The target is an MGMT family protein from the PVC group.

Target sequence: MLSGTVSHKPTAFQARVYAAVRLIPRGRVTTYKLVAQYLGCRSWRAVGQALKHNPYAFTRLAAVRRQGLVPVPCHRVIATDGTLGGFEGRRGGAALKRKRALLAAEGVRFQQGRLVDPAGLYSFTV

Starting binder sequence: SDSDDDEDYLRDYLLALLQLYAEALTDAPSTEDDDDEDTEETRRELRRILRDYLAYLGDSAAAA

Structure prediction before any mutation:
Amino acid sequence: MLSGTVSHKPTAFQARVYAAVRLIPRGRVTTYKLVAQYLGCRSWRAVGQALKHNPYAFTRLAAVRRQGLVPVPCHRVIATDGTLGGFEGRRGGAALKRKRALLAAEGVRFQQGRLVDPAGLYSFTV
Amino acid sequence: SDSDDDEDYLRDYLLALLQLYAEALTDAPSTEDDDDEDTEETRRELRRILRDYLAYLGDSAAAA
Repeated sequence: MLSGTVSHKPTAFQARVYAAVRLIPRGRVTTYKLVAQYLGCRSWRAVGQALKHNPYAFTRLAAVRRQGLVPVPCHRVIATDGTLGGFEGRRGGAALKRKRALLAAEGVRFQQGRLVDPAGLYSFTV
Repeated sequence: SDSDDDEDYLRDYLLALLQLYAEALTDAPSTEDDDDEDTEETRRELRRILRDYLAYLGDSAAAA
């Protein structure tokens, strides 16, 4: 279909998810459910799928900046029960260590797998 | 775009990551090998990252 330069542009839905997630301040987190509610979307699993494919992740911050792109802090989105959830299509292993490390660099702490400070939860203003 | 916040962020991220991985290497003390397939692959990757970072620090110290 497309020839020449192959571009993996986000879908319209992915773009809306990424724009919403960019609103989450450093040092705060939100949930897949709250992102979905902000977007008027009934499926927080769909939000999770969009973030799974995020090409603008902070794990690639330097490369994203060099390309003149705005990073999308997908690591700031966690499960409703306060657990980390997934990251980069995985629910454990090295990927979750990267998610934990990104959040730790922002001062967000987990204990026994759950968010420590409920004041760190960001709710979009509606 | 600017360097200060990004560099500080990346340093803090890498240090936190190295700390988590260093704990995994010294690990669940003396439980007979932590042996998930994902964990084993992660340990291998961690050793490589840690070695590269320590080499970076050694090169920086030698250049100074």

All structures and binding effects described here are computed, and none has been measured.

## Round 1

L18V/L20A/Y21A/D38A leaves predicted binding essentially unchanged, so the starting design remains the reference. The pose shifts, and binder position 20 in helix 1 trades a leucine contact with target Ala101 for an alanine contact with target Ala104. The other mutated positions make no stable contact before or after.

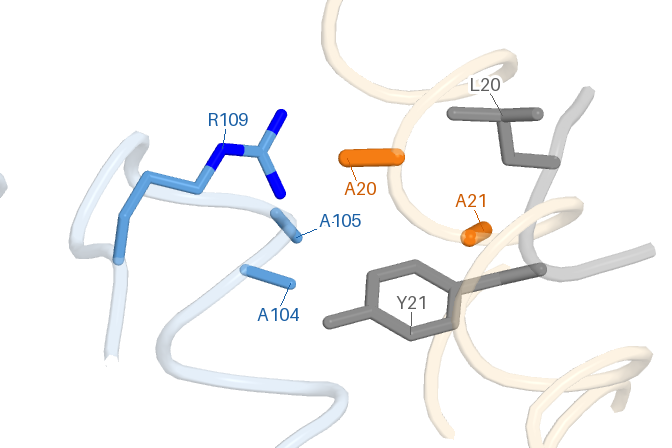
L20A/Y21A near target Ala104, Ala105 and Arg109, with the old binder overlaid on the new pose, old side chains gray, new ones orange and target residues blue. Only one of the repeated predictions is pictured each time, with dashes for its possible hydrogen bonds; only those that persist from model to model count as bonds in the text.

## Round 2

E45D improves predicted binding and becomes the reference. In binder helix 2, Glu45 only grazes target Arg98, whereas the shorter Asp45 packs against it and forms a salt bridge. The pose shifts, bringing binder Asp38 against target Gly93 and binder Glu41 against target Ala94 and Arg98, the latter through a salt bridge. The shorter acid probably lets this helix sit closer.

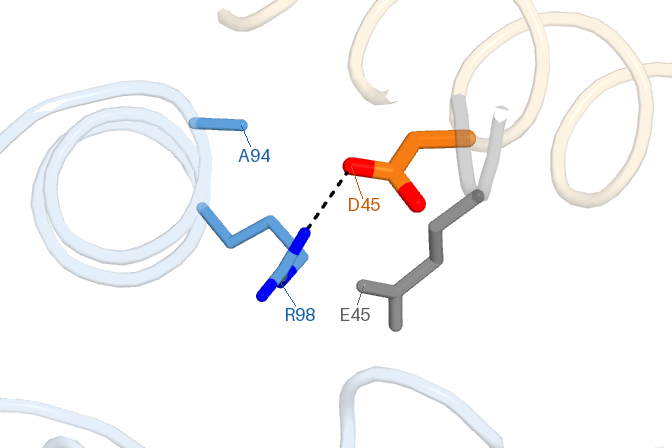
E45D with target Ala94 and Arg98, the old binder overlaid on the new pose.

## Round 3

With L20E, predicted affinity is lower, and the reference stands. Binder Leu20 lies against target Lys97, Arg100 and Ala101, but the variant adopts a different pose in which Glu20 has no stable partner. In this background, leucine's packing is apparently lost without any charge pairing in return.

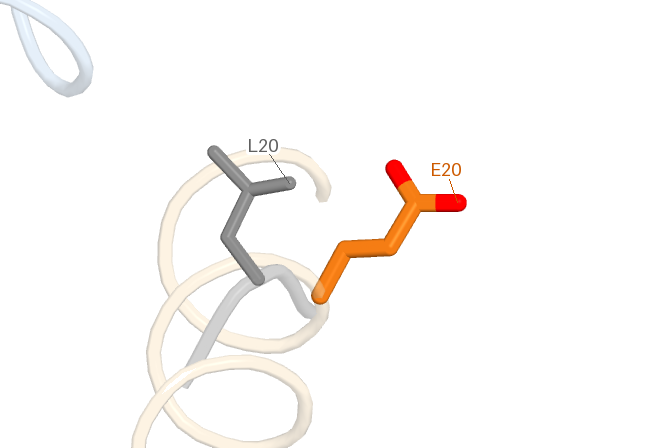
L20E, the old binder overlaid on the new pose, with no target residue close enough to draw.

## Round 4

D38W is expected to be a weaker binder and is dropped. Binder Asp38 in helix 2 forms a salt bridge with target Arg90 and rests on Gly93. Tryptophan instead contacts target Lys97 in a different pose. The large ring may fit poorly against the glycine-containing loop.

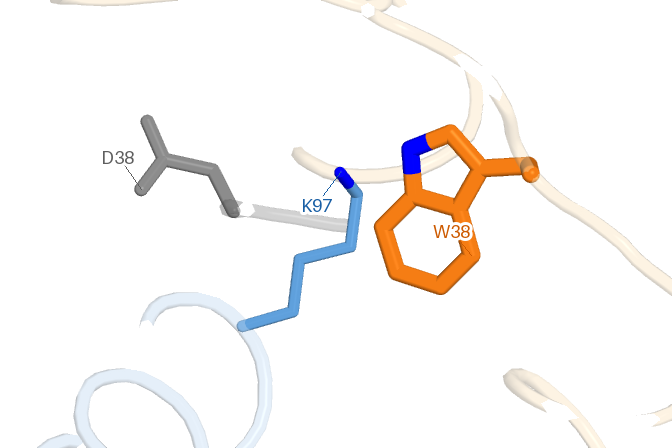
D38W with target Lys97, the old binder overlaid on the new pose.

## Round 5

L10S reduces predicted binding and is not kept. Binder Leu10 in helix 1 packs against target Leu61, while serine makes no lasting contact and the pose changes. A small polar residue probably cannot replace this hydrophobic pairing.

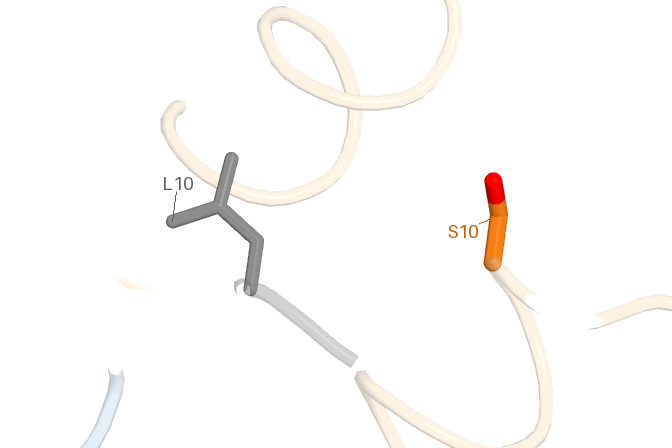
L10S, the old binder overlaid on the new pose, with no target residue within drawing range.

## Round 6

Y9W/L20R/R48Q/Y56R sharply lowers predicted affinity and is discarded. The variant cannot be placed reliably on the target. In the reference, binder Tyr9 in helix 1 sits among target Arg26, Phe58, Leu102 and Glu106, hydrogen bonding to His75 and Glu106. Tryptophan may crowd this site, and arginine at binder position 20 may be repelled by target Lys97 and Arg100. Binder Arg48 and Tyr56 make only marginal contacts. No mutation's effect is isolated.

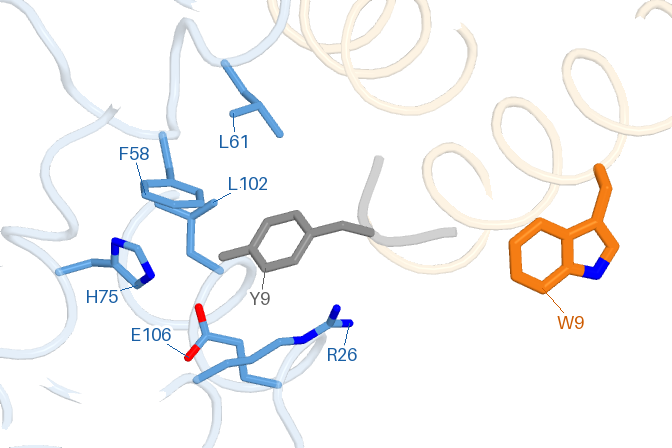
Y9W overlaid on the earlier pose, with target Arg26, Phe58, His75, Leu102 and Glu106.

## Round 7

D2E/R48Q/D52E is expected to be a stronger binder and takes over as the reference. Binder position 2 stays clear of the target, Glu52 retains aspartate's contact with target Ala62, and binder Tyr9 gains one with target Leu61. Gln48 gives up arginine's glancing contact with target Thr59 and Arg98. Removing a positive charge beside Arg98 may relieve repulsion, although the gain cannot be assigned to one mutation.

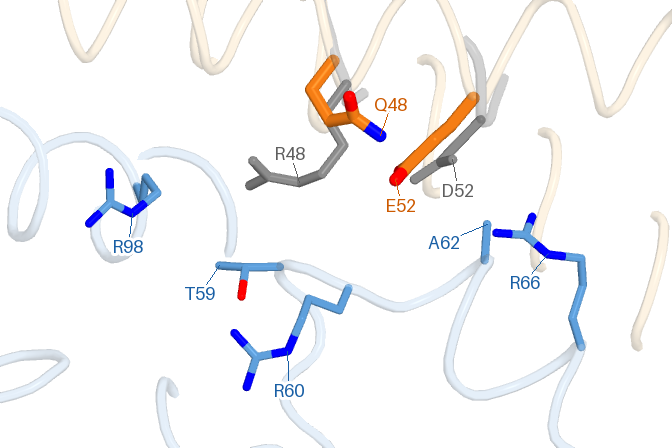
D52E/R48Q with target Thr59, Ala62, Arg66 and Arg98.

## Round 8

Predicted affinity is higher with D4L/L20E/A22I/T26R, which becomes the reference. Binder Glu20 loses leucine's contact with target Ala101 but packs against Lys97 and Arg100, forming a salt bridge with Arg100. Binder positions 4, 22 and 26 remain off the interface. Because L20E alone reduces predicted binding in round 3, its effect seems to depend on the surrounding sequence and pose, and it cannot take sole credit.

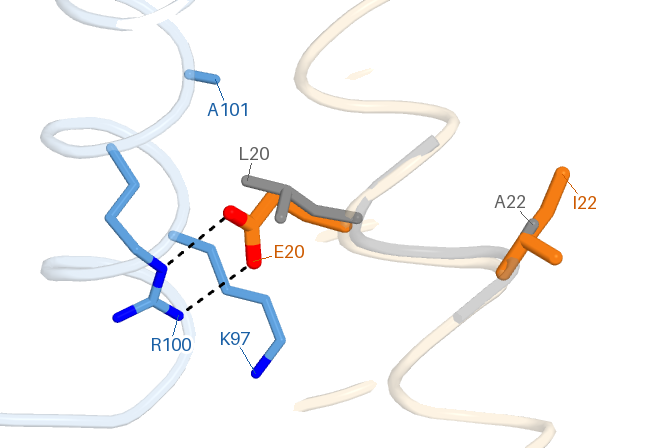
L20E/A22I with target Lys97, Arg100 and Ala101.

## Round 9

Y9R/E20M/D38N/E41Y greatly reduces predicted binding, and the reference is retained. No dependable pose emerges. The mutations remove binder Tyr9's ring, the Glu20 salt bridge to target Arg100, and the Glu41 salt bridges to target Arg90 and Arg98. Binder position 38 also loses its charge. Together these losses plausibly weaken both shape fit and attraction to a basic surface.

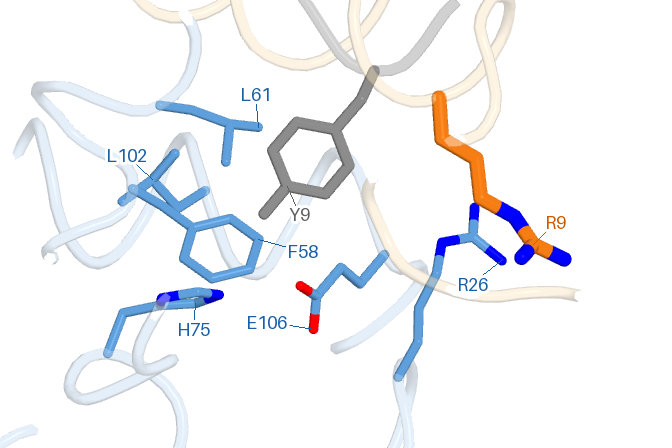
Y9R with target Arg26, Phe58, Leu61, His75, Leu102 and Glu106.

## Round 10

E52H lowers predicted affinity and is set aside. Binder Glu52 in helix 2 rests on target Ala62, but histidine makes no persistent contact. Since aspartate also reaches Ala62, an acid may suit this position, perhaps because of nearby target arginines.

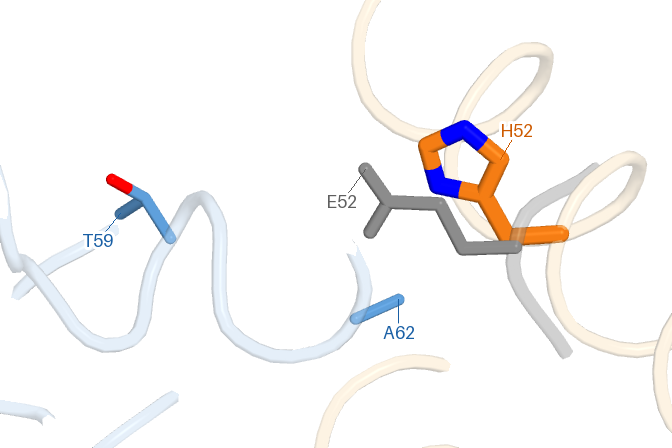
E52H with target Thr59 and Ala62.

## Round 11

D6H/Y9F/D12S/D38Y is expected to be a much weaker binder and is not adopted. Binder Phe9 still packs against target Phe58, Leu102 and Glu106 but, lacking a hydroxyl, loses the hydrogen bonds to His75 and Glu106. Binder His6 touches target Arg65 without aspartate's salt bridge, Ser12 stays on target Ala105, and Tyr38 leaves target Gly93.

Elsewhere, binder Glu41 loses its salt bridge to target Arg98, and binder Glu52 leaves target Ala62. New contacts, including a salt bridge from binder Asp5 to target Arg26, apparently do not compensate. The lost polar interactions are a likely cause, though their shares are unknown.

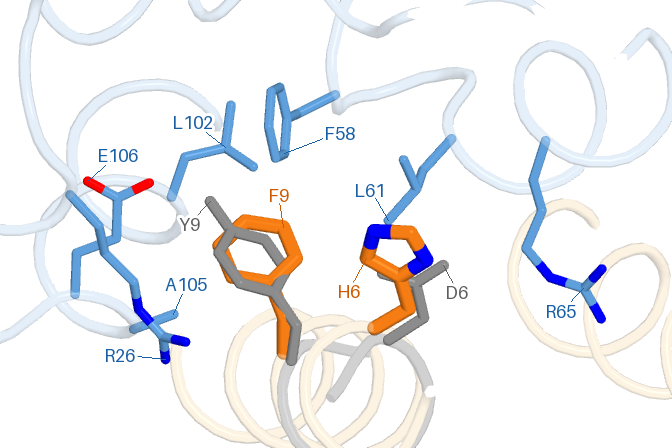
Y9F/D6H with target Arg26, Phe58, Arg65, Leu102 and Glu106.

## Round 12

Predicted binding is about the same with D59E, and the reference holds. Neither acid at this position in binder helix 2 engages the target. A salt bridge appears between binder Asp38 and target Arg90 without evident benefit.

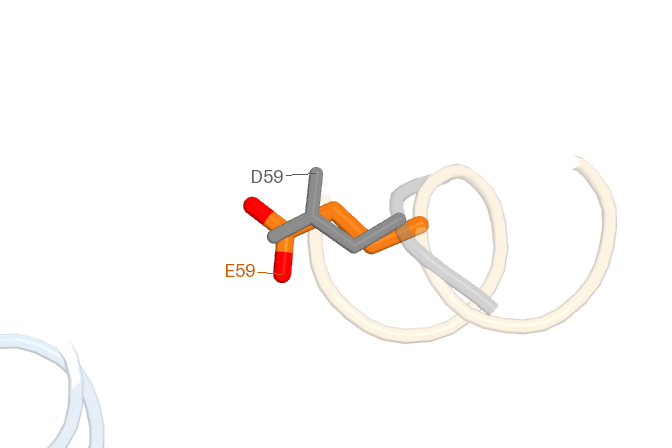
D59E, with no target residue near enough to show.

## Round 13

D5E also leaves predicted affinity unchanged and is not carried forward. Position 5 in binder helix 1 keeps its charge and has no stable target partner in either form. Binder Asp38 again pairs with target Arg90.

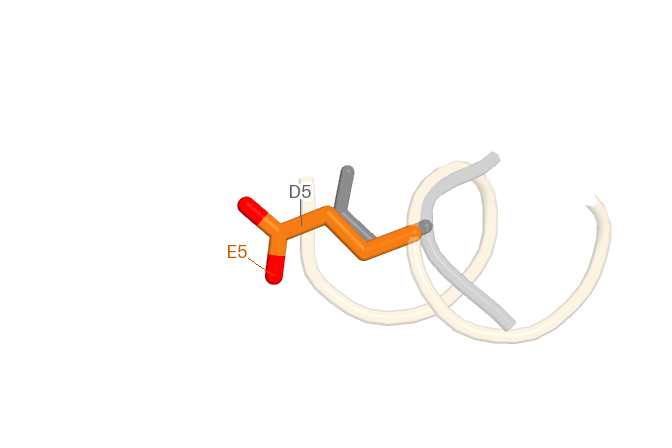
D5E, with no target residue in drawing range.

## Round 14

S3A/L46I/D59E makes no appreciable difference to predicted binding, so the reference stays. None of these binder positions holds a target contact before or after. Binder Leu17 exchanges target Lys97 for Arg98, and binder Asp38 pairs with target Arg90, with no apparent net effect.

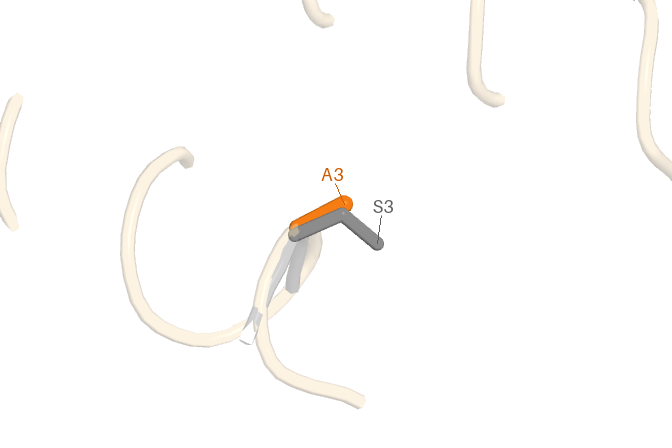
S3A, with no target residue close enough to appear.

## Round 15

E20G/D38V/E52D is expected to bind about as well as the reference and does not replace it. In a different pose, binder Gly20 lacks the salt bridge to target Arg100 and only brushes Ala101, Ala104 and Ala105. Binder Val38, however, packs against target Gly93, Ala94 and Lys97, while binder Asp52 keeps target Ala62 and adds a salt bridge to Arg66. Gains and losses may cancel.

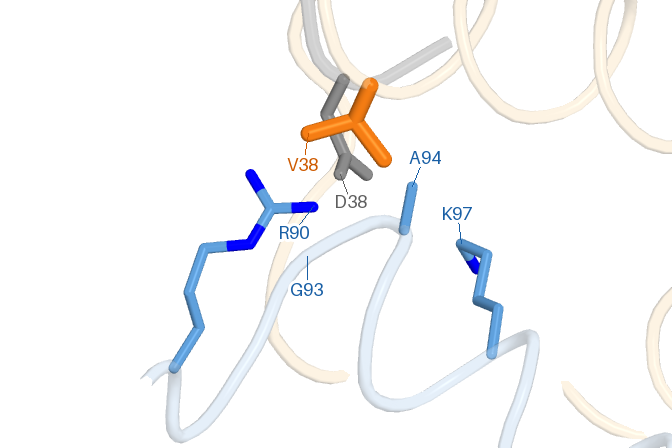
D38V with target Arg90, Gly93, Ala94 and Lys97.

## Round 16

Predicted affinity is far lower for D12H/L17F/T42Q, which is rejected. Its placement on the target is uncertain. In the reference, binder Asp12 lies on target Ala105, Leu17 on target Lys97 and Ala101, and Thr42 skims target Ala94 and Lys97. Each replacement is larger, so crowding against this alanine-rich helix is a possible explanation.

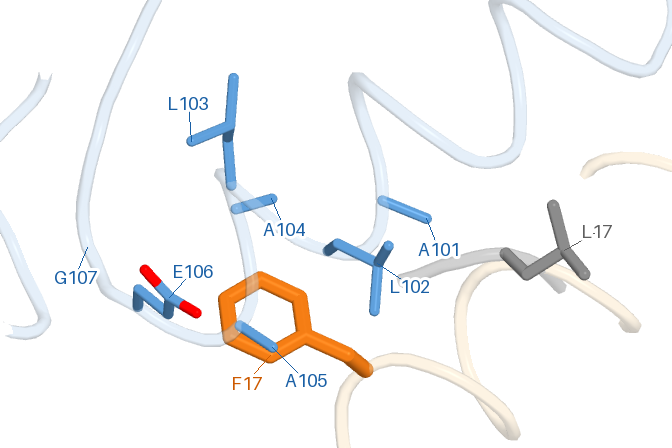
L17F overlaid on the earlier pose, with target Ala101, Leu102, Ala104 and Ala105.

## Round 17

Y9L/Y13M/E41T/D45E strongly reduces predicted binding and is not retained. No reliable pose is found. The binder loses Tyr9's hydrogen-bonding group and the Tyr13 ring that covers target Ala101 and Leu102. It also loses Glu41's charge and reverses the favorable mutation of round 2, so both helices probably suffer.

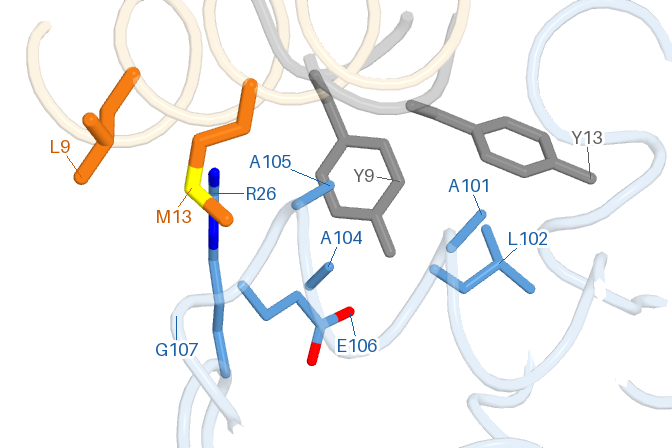
Y9L/Y13M overlaid on the earlier pose, with target Arg26, Ala101, Leu102 and Glu106.

## Round 18

With Y9V/Y13F/L17F/E20D, a much weaker binder is expected, and the reference is unchanged. The complex is too uncertain to assign contacts. Valine is probably too small to fill binder Tyr9's site, Phe17 may crowd target Ala101, and Asp20 may fall short of target Arg100. The effect of the conservative Y13F cannot be separated from these.

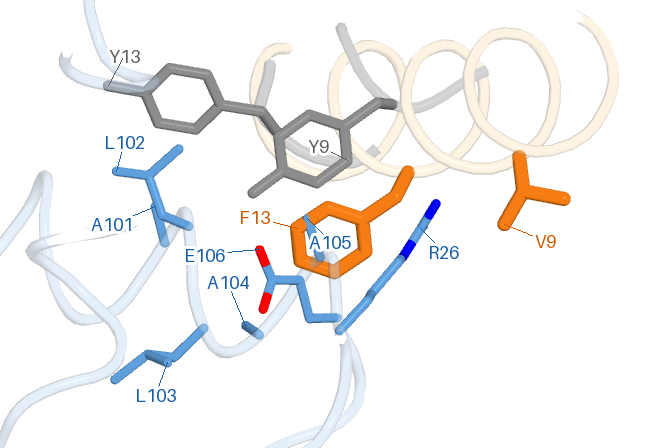
Y9V/Y13F overlaid on the earlier pose, with target Arg26, Ala101, Leu102 and Glu106.

## Round 19

D6Y/Y9M/Y13Q/D38H gives far lower predicted affinity and is discarded. Again, no credible pose results. Binder Asp6's salt bridge to target Arg65 is removed, along with the rings of binder Tyr9 and Tyr13, and a bulkier residue replaces binder Asp38 beside target Gly93. Any of these could contribute.

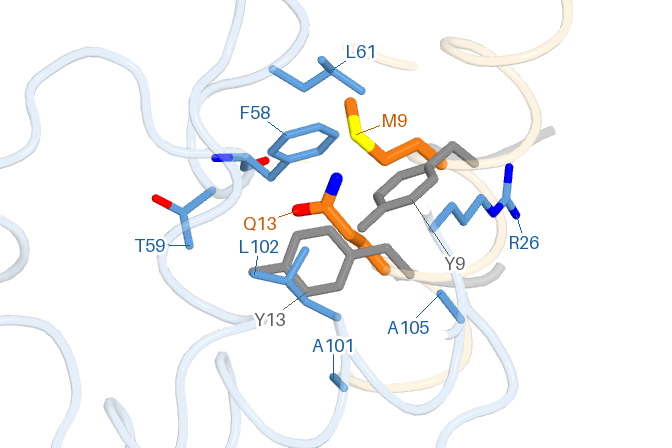
Y9M/Y13Q overlaid on the earlier pose, with target Arg26, Phe58, Leu61, Ala101 and Leu102.

## Final design and target preferences

The best design is the reference from round 8, carrying D2E/D4L/L20E/A22I/T26R/E45D/R48Q/D52E. Its predicted binding is greatly improved over the start, and its interface is modelled with confidence.

Final binder sequence: SESLDDEDYLRDYLLALLQEYIEALRDAPSTEDDDDEDTEETRRDLRQILREYLAYLGDSAAAA

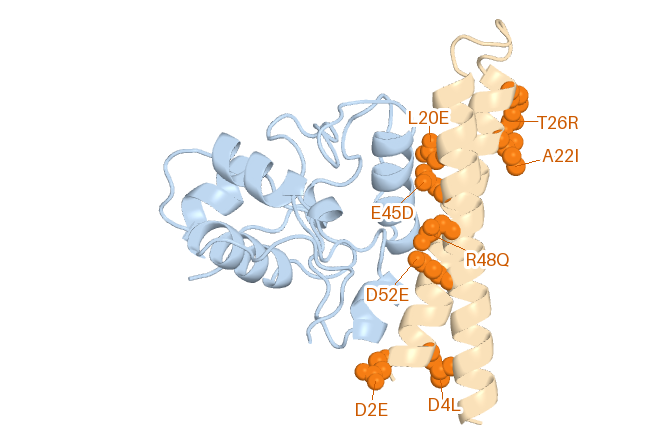
The final complex, with the target pale blue, the binder pale orange and side chains that differ from the start as orange spheres.

The predictions favor a hydrophobic core on binder helix 1. Tyr9 packs among target Arg26, Phe58, Leu61, Leu102 and Glu106 and hydrogen bonds to His75 and Glu106. Every variant replacing it is predicted to bind much more weakly, although each carries other mutations. Binder Tyr13, Ala16 and Leu17 cover target Ala101, and binder Asp12 rests on target Ala105. Leucine is preferred to serine at binder position 10.

Around this core, the predictions favor acids facing target arginines: binder Asp6 with Arg65, Glu41 with Arg90 and Arg98, and Asp45 with Arg98. Aspartate over glutamate at position 45 is the only gain isolated to one mutation. Binder Glu20 pairs with target Arg100 but appears context dependent, and either acid suits binder position 52 beside target Ala62.

The predictions disfavor tryptophan at binder position 38, where smaller residues appear tolerated, and histidine at 52. Less certainly, they argue against added bulk facing target Ala101 and Ala105, and against stripping several interface acids at once. Conservative mutations at binder positions 3, 5, 46 and 59 offer no predicted gain.